Designing a nanobody against Hahella glutamate racemase

A tryptophan on a helix is the most distinctive residue of this site on glutamate racemase from Hahella. Around it lie a short loop, nonpolar helical surfaces and several arginines. All structures here come from models, and every effect on binding is predicted by evaluating those modelled interfaces, not measured.

Target sequence: MMANAHETKGPVAPALIIDSGSGGLSIWGHIRRHTPWLPTLYLADFGFYPYGDKSEQEIETRVRHIVEQVCECYPAQLIVVACNTASTVVLDHLRARFQQPVVGVVPAIKTAATHTKKQVIGLLATQGTVRRAYTDELIRDFARHCQVIKVGAPDLVQWGEDWVRGRSPDMARLRGVIQPFLEAEADQVVLGCTHFPLLKPFLYQLAPDINWVDSGEAIARRVAYLLQAQQSEGGEESTSHRAFYSGDKQDSEWERGAMALGFSSAEQIAL

Starting nanobody: QVQLVESGGGLVQPGRSLRLSCAASGYTLSEKVVAWYRQAPGKQRELVASIFFNGNTYYADSVKGRFTISRDNGKNTVYLQMNSLKPEDTAVYYCNVILLGYWGQGTQVTVSS

Backbone model:
Amino acid sequence: MMANAHETKGPVAPALIIDSGSGGLSIWGHIRRHTPWLPTLYLADFGFYPYGDKSEQEIETRVRHIVEQVCECYPAQLIVVACNTASTVVLDHLRARFQQPVVGVVPAIKTAATHTKKQVIGLLATQGTVRRAYTDELIRDFARHCQVIKVGAPDLVQWGEDWVRGRSPDMARLRGVIQPFLEAEADQVVLGCTHFPLLKPFLYQLAPDINWVDSGEAIARRVAYLLQAQQSEGGEESTSHRAFYSGDKQDSEWERGAMALGFSSAEQIAL
Amino acid sequence: QVQLVESGGGLVQPGRSLRLSCAASGYTLSEKVVAWYRQAPGKQRELVASIFFNGNTYYADSVKGRFTISRDNGKNTVYLQMNSLKPEDTAVYYCNVILLGYWGQGTQVTVSS
Repeated sequence: MMANAHETKGPVAPALIIDSGSGGLSIWGHIRRHTPWLPTLYLADFGFYPYGDKSEQEIETRVRHIVEQVCECYPAQLIVVACNTASTVVLDHLRARFQQPVVGVVPAIKTAATHTKKQVIGLLATQGTVRRAYTDELIRDFARHCQVIKVGAPDLVQWGEDWVRGRSPDMARLRGVIQPFLEAEADQVVLGCTHFPLLKPFLYQLAPDINWVDSGEAIARRVAYLLQAQQSEGGEESTSHRAFYSGDKQDSEWERGAMALGFSSAEQIAL
Repeated sequence: QVQLVESGGGLVQPGRSLRLSCAASGYTLSEKVVAWYRQAPGKQRELVASIFFNGNTYYADSVKGRFTISRDNGKNTVYLQMNSLKPEDTAVYYCNVILLGYWGQGTQVTVSS
């Protein structure tokens, strides 16, 4: 085949980013920085939220349905599953069903363990994540040489959702949540829920000597690598970023928040 | 291309005031989440103040009551009014549109006798 990228200069197909709520917006931000030419579709699945209390079969069915429905209207070239819970369940199924590359989220325990100088690291996550055997396996595999302080903090998910809607977190309560890391003198803390990087500026205000590690940079690099043959000049402001959310009720605060973060539209959709 | 330009820094005596400006070109700051950060030598950047799209504000404890963040949509500018300056406020001050990754080059504030 004599094909060169030059003869296929139609509109660039977007990446579809799926999360159960607002947590994937931190990953979206990293993707925008790394591939500014790449259009994006972001879906917050508030209608099925939270994913953590659903069966694996329910999550698989829901995420596949989302991909099918959204791509019917807005064909995407790449799928990002920006939810930790969903990533542990759906990646192989999506890869078997769809031709697009599928990128998931993995907690950055290896990165933190590699970069710690004190061999004391933290994991800030939901209670369910803290208690999972999978989490213990990651620690055993990559952080055996470290003391690992695990903190389950489910309230921070809602504070991340609140932040998108224009509300700052309660700093006294946030300080209480991270106090075990400060007392143990951890120098690296893994943000094991995609909502928590939304709160990074407040975390750094409370604990500037801790490196708060998320997976967004690695995910964005993976997206850039997978799309490297398509690289465009510039991160044009004409690049389209569209947000969607599911659920029964219109959420005007979230719509305004998404628009304030840089989406050109934020629309409720039926799924 | 989006550019953010901070201005208004300088050398001042303790107890005095400065007003920092963050002006944007190629981008509209109205209805955005804009923050001021500062970075002292050898330290990480720290959040100083934020103004949300809905008018809500946040201030770090170290500056609360002394600093005020505000927005002038007609001039496409966000301000940081800094009163009762202390030597501990010495830093390079940056404005930022949160999550979009737009940063200015910073403006130096030095508070010393």

Numbering runs sequentially along each chain, without an antibody scheme. The tryptophan is target W163, and the binder initially meets it with F52 in CDR2 and with I98 and L99 in CDR3, two of its three variable loops. Each candidate is built on the best design so far, called the reference, and compared with it.

Binder Y58, in CDR2, rests against target S168, M171 and F202. What does Y58→N do?

Result: The substitution is predicted to weaken binding greatly and is dropped. N58 only grazes target S168, F202 and Q205. Elsewhere, binder E31 gains a salt bridge to target R256, while packing on target Y204 and W28 is lost. A small polar amide probably cannot cover the methionine and phenylalanine as a ring does.

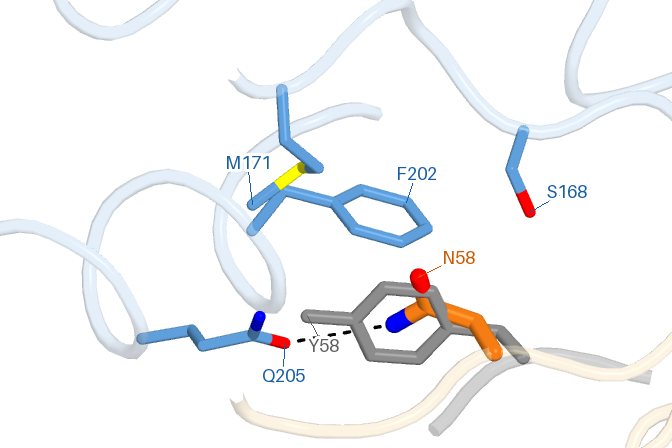
Y58→N beside target S168, M171, F202 and Q205, with the old side chain gray, the new one orange and target residues blue. Dashes in these pictures mark polar contacts in a single prediction; the text goes by what most predictions agree on, which may be fewer bonds.

In CDR1, binder G26 grazes target E237, K32 lies against target A260, and V33 just reaches target W163 and A260. Binder F53, in CDR2, covers target R165, G166, R256, G257 and A260. How does a candidate with G26→A, K32→R, V33→A and F53→Y fare?

Result: Predicted affinity decreases sharply, and the starting design remains the reference. The candidate has no reliable modelled placement, so its contacts cannot tell us which substitution is responsible.

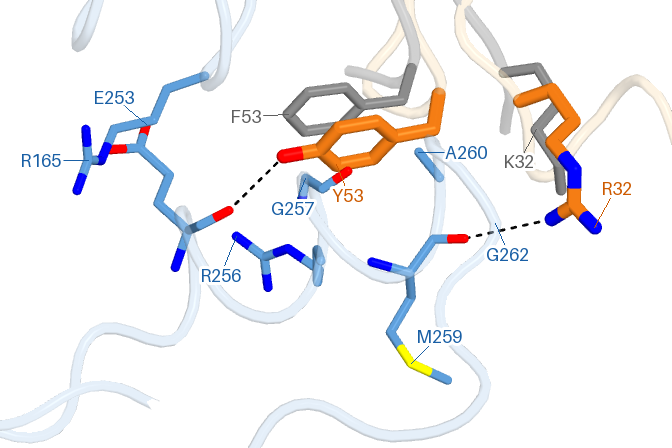
F53→Y and K32→R near target R165, E253, R256 and A260.

Binder L100, in CDR3, contacts target W28, R32, L261 and G262. What happens when L100→D joins G26→H, F53→Y and Y58→T, at the positions already described?

Result: The set is predicted to impair binding severely and is discarded. No convincing bound arrangement emerges. Putting a charge against nonpolar residues and removing the ring at binder position 58 are both plausible costs, but neither is isolated.

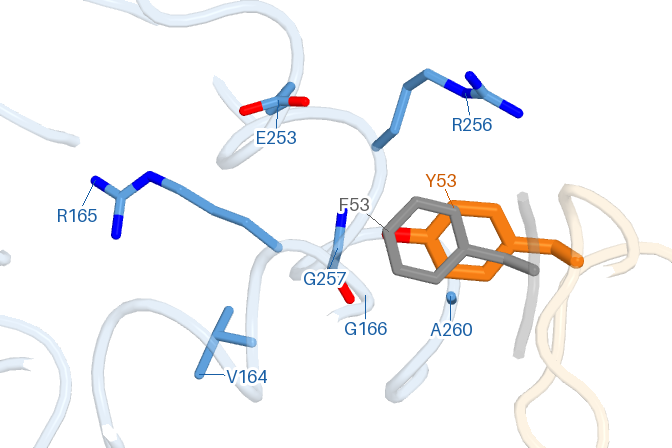
F53→Y, laid onto the reference pose, among target R165, G166, R256 and A260.

The same binder positions, with the same original contacts, now receive G26→V, F53→T, Y58→L and L100→V. What follows?

Result: These changes are expected to reduce affinity greatly, so the reference stands. The binder's position on the target is uncertain. Three interface side chains shrink at once, two of them losing rings, which may leave too little surface for packing.

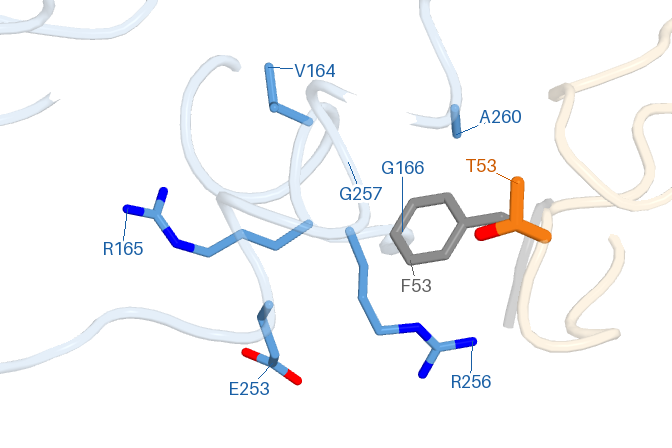
F53→T, overlaid on the reference pose, with target R165, G166, G257 and A260.

Binder V33, in CDR1, makes only glancing contact with target W163 and A260. What is the effect of V33→F?

Result: It is predicted to strengthen binding, and this candidate becomes the reference. F33 nestles against target W163, V164, G257, A260 and L261. The larger ring probably fills a nonpolar space that valine leaves open. That apparently outweighs the loss of packing between binder Q44 and target Y204, and between binder L99 and target W163.

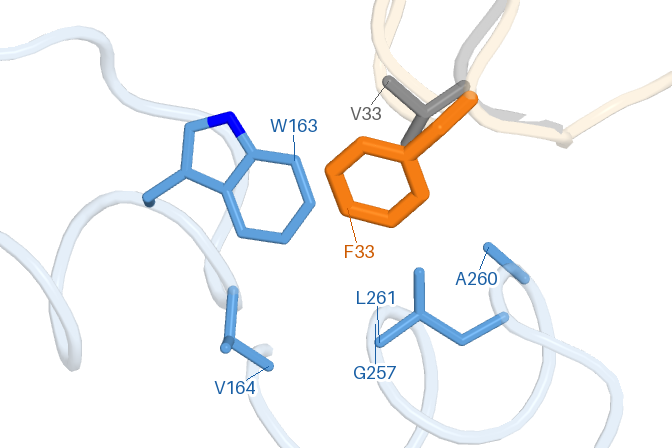
V33→F with target W163, V164, G257, A260 and L261.

In this reference, binder Y58 still lies on target S168, M171 and F202. In CDR3, L99 touches target L25, L198 and L261 and makes a backbone hydrogen bond to target R33. Binder G101 grazes that arginine, and Y102 packs and hydrogen-bonds with target E236. What comes of Y58→F, L99→T, G101→D and Y102→A?

Result: Together they are predicted to improve binding, and all four carry forward with F33. F58 keeps the tyrosine's partners, suggesting that the hydroxyl is dispensable. T99 retains packing only on target L261, and A102 has no persistent contact, but D101 forms a salt bridge with target R33. Binder N54 also gains contact with target G166, while F33 leaves target G257. The charge pair is an appealing explanation, although no candidate tests it alone.

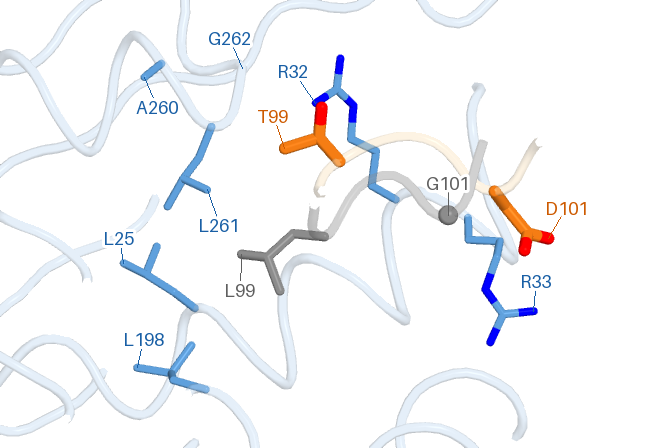
L99→T and G101→D near target L25, R33, L198 and L261.

Binder F33 now sits against target W163, A260 and L261, while E31, also in CDR1, skims target R256 and A260. Binder F58 and T99 have the contacts just given. How do E31→D, F33→W, F58→I and T99→S affect the design?

Result: A large decrease in affinity is predicted, and none is kept. The model offers no dependable complex. Tryptophan may crowd the space that phenylalanine fits, while isoleucine and serine may pack less fully, but these effects cannot be separated.

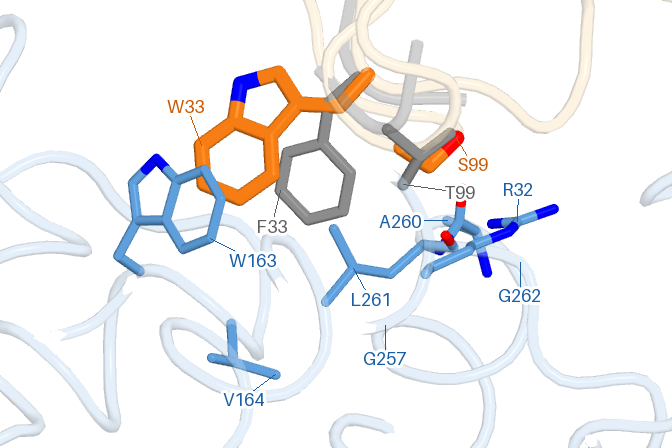
F33→W and T99→S, laid onto the reference pose, beside target W163, A260 and L261.

Binder F52, in CDR2, spans target W163 and the loop residues G166, R167 and S168. What does F52→M change?

Result: It is predicted to diminish binding, so F52 stays. Methionine keeps the loop contacts but loses target W163. Binder A60 gains packing on target Q205, and T99 a hydrogen bond to the backbone of target L261, apparently without compensating. The likely cost is the loss of aromatic packing against the tryptophan.

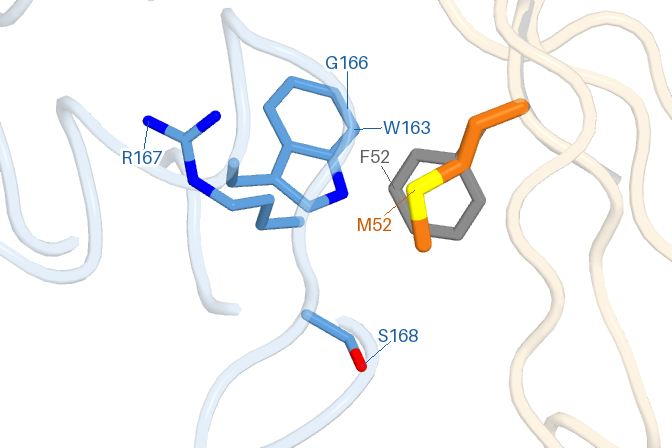
F52→M beside target W163, G166, R167 and S168.

Binder F33 and F52 both contact target W163, T99 meets target L261, and D101 pairs with target R33. What should we expect from F33→M, F52→S, T99→L and D101→N?

Result: The combination is predicted to weaken binding greatly, leaving the reference unchanged. It cannot be placed with confidence. Removing both rings from beside the tryptophan and neutralizing the aspartate could each contribute.

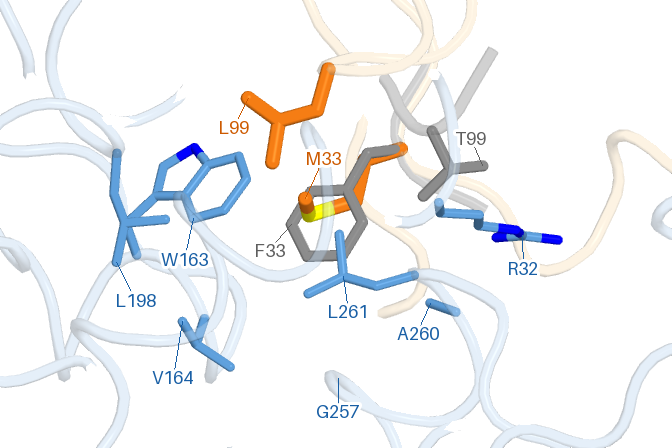
T99→L and F33→M, overlaid on the reference pose, with target W163, L198, A260 and L261.

Binder F33 and I98 lean on target W163, F53 bridges the target's G166 loop and A260 helix, and N56, in CDR2, hydrogen-bonds to the backbone of target G166. How does a candidate with F33→L, F53→W, N56→H and I98→V compare?

Result: Predicted affinity decreases steeply, and the candidate is set aside. L33 retains only target W163, V98 has no lasting contact, and binder F52 loses target S168. W53 hydrogen-bonds to the backbone of target V164 but packs only against target G257 and A260. H56 touches target G166 and R167 and hydrogen-bonds to target S168. The new polar contacts seem unable to repay the lost packing.

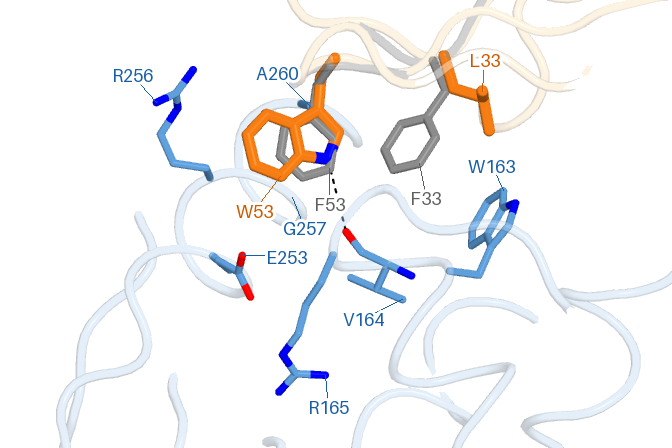
F53→W and F33→L among target W163, V164, G257 and A260.

Binder T99, in CDR3, rests on target L261. What happens with T99→Q?

Result: Predicted affinity is essentially unchanged, and the reference keeps T99. Q99 contacts target L261 and G262 and makes a backbone hydrogen bond to target R32, while binder Q44 gains packing on target P208. The added contacts bring no clear benefit, perhaps because ordering a longer, flexible side chain has its own cost.

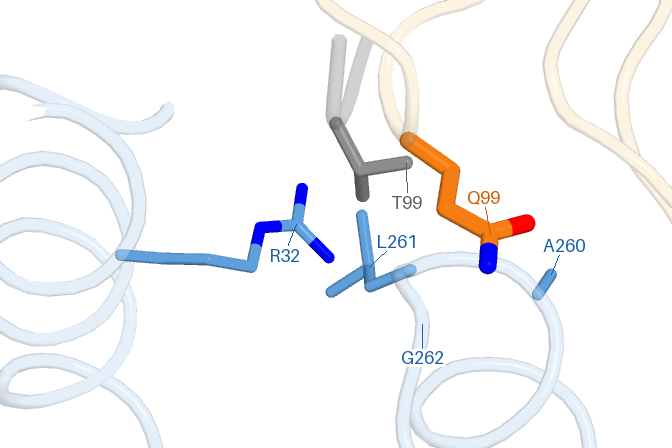
T99→Q beside target R32, A260, L261 and G262.

Binder Y27, in CDR1, brushes target A260. Binder F53 and N56 both engage target G166, and D101 holds the salt bridge to target R33. What is the effect of Y27→F, F53→Y, N56→S and D101→P?

Result: The set is expected to reduce affinity sharply and is not carried forward. Its bound geometry is unresolved. Proline cannot form the salt bridge and may distort CDR3. Every candidate containing F53→Y fares badly, but always alongside other changes, so the added hydroxyl cannot be singled out.

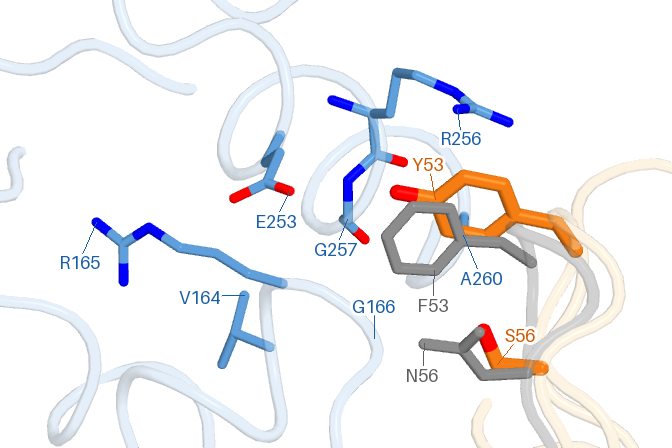
F53→Y and N56→S, laid onto the reference pose, near target R165, G166, R256 and A260.

Binder F53 lies between target R165 and G166 on one side and target R256, G257 and A260 on the other. What does F53→L do by itself?

Result: This single substitution is predicted to impair binding severely, so F53 is retained. No trustworthy pose remains to inspect. Since leucine is also nonpolar, shape and size probably matter here: a broad, flat ring can lie against glycine backbones and arginine stems in a way that a shorter, branched chain cannot.

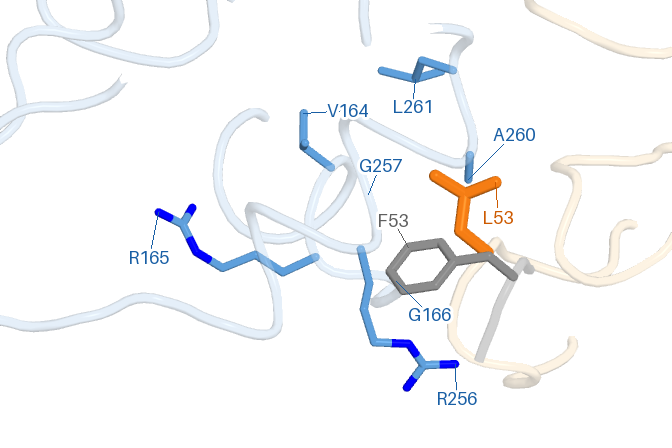
F53→L, overlaid on the reference pose, among target R165, G166, R256, G257 and A260.

Binder Y27 skims target A260, F52 and N56 meet the target's G166 loop, and F58 covers target S168, M171 and F202. What comes of Y27→V, F52→Y, N56→Y and F58→W?

Result: They are predicted to diminish binding greatly, and the reference holds. The model does not settle on a credible complex. Enlarging three CDR2 side chains together may overcrowd the target loop, though there are no contacts to confirm this.

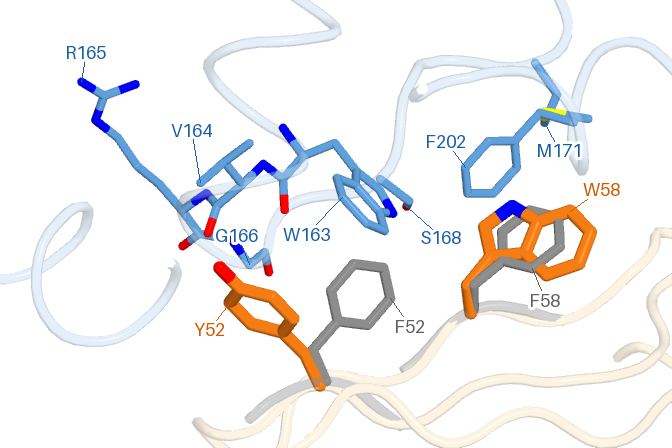
F52→Y and F58→W, laid onto the reference pose, beside target W163, G166, S168, M171 and F202.

The best design overall carries V33→F, Y58→F, L99→T, G101→D and Y102→A. Its interface is modelled with confidence, and it is predicted to bind far more strongly than the starting nanobody.

Final sequence: QVQLVESGGGLVQPGRSLRLSCAASGYTLSEKFVAWYRQAPGKQRELVASIFFNGNTFYADSVKGRFTISRDNGKNTVYLQMNSLKPEDTAVYYCNVITLDAWGQGTQVTVSS

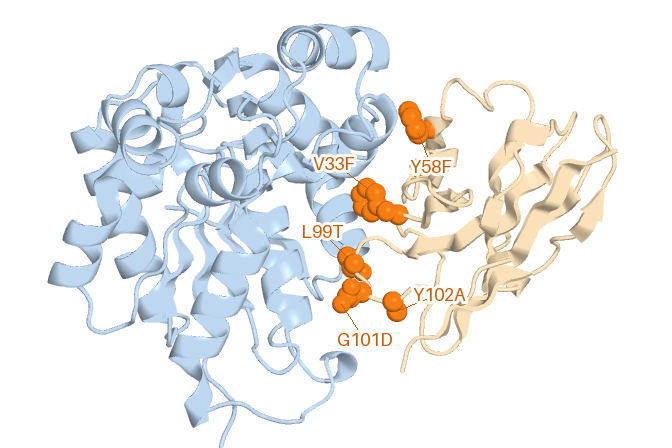
The final complex, with the target pale blue, the binder pale orange and the side chains that differ from the start shown as orange spheres.

The predictions favor a binder that surrounds target W163 with nonpolar side chains: F33, F52 and I98. Single substitutions support phenylalanine over valine at binder position 33, over methionine at 52 and, strongly, over leucine at 53, where the ring spans the target's G166 loop and A260 helix. Binder position 58 suits phenylalanine or tyrosine against target M171 and F202, with framework L47 also packing on target F202.

Around this core, the favored design has binder N54 and N56 hydrogen-bonding to the backbone of target G166 and an acidic D101 facing target R33, though their separate contributions are untested. Binder position 99 accepts threonine or glutamine about equally. The predictions argue against replacing the CDR2 rings with smaller or more flexible side chains, and against changing several core residues at once, even when new hydrogen bonds appear.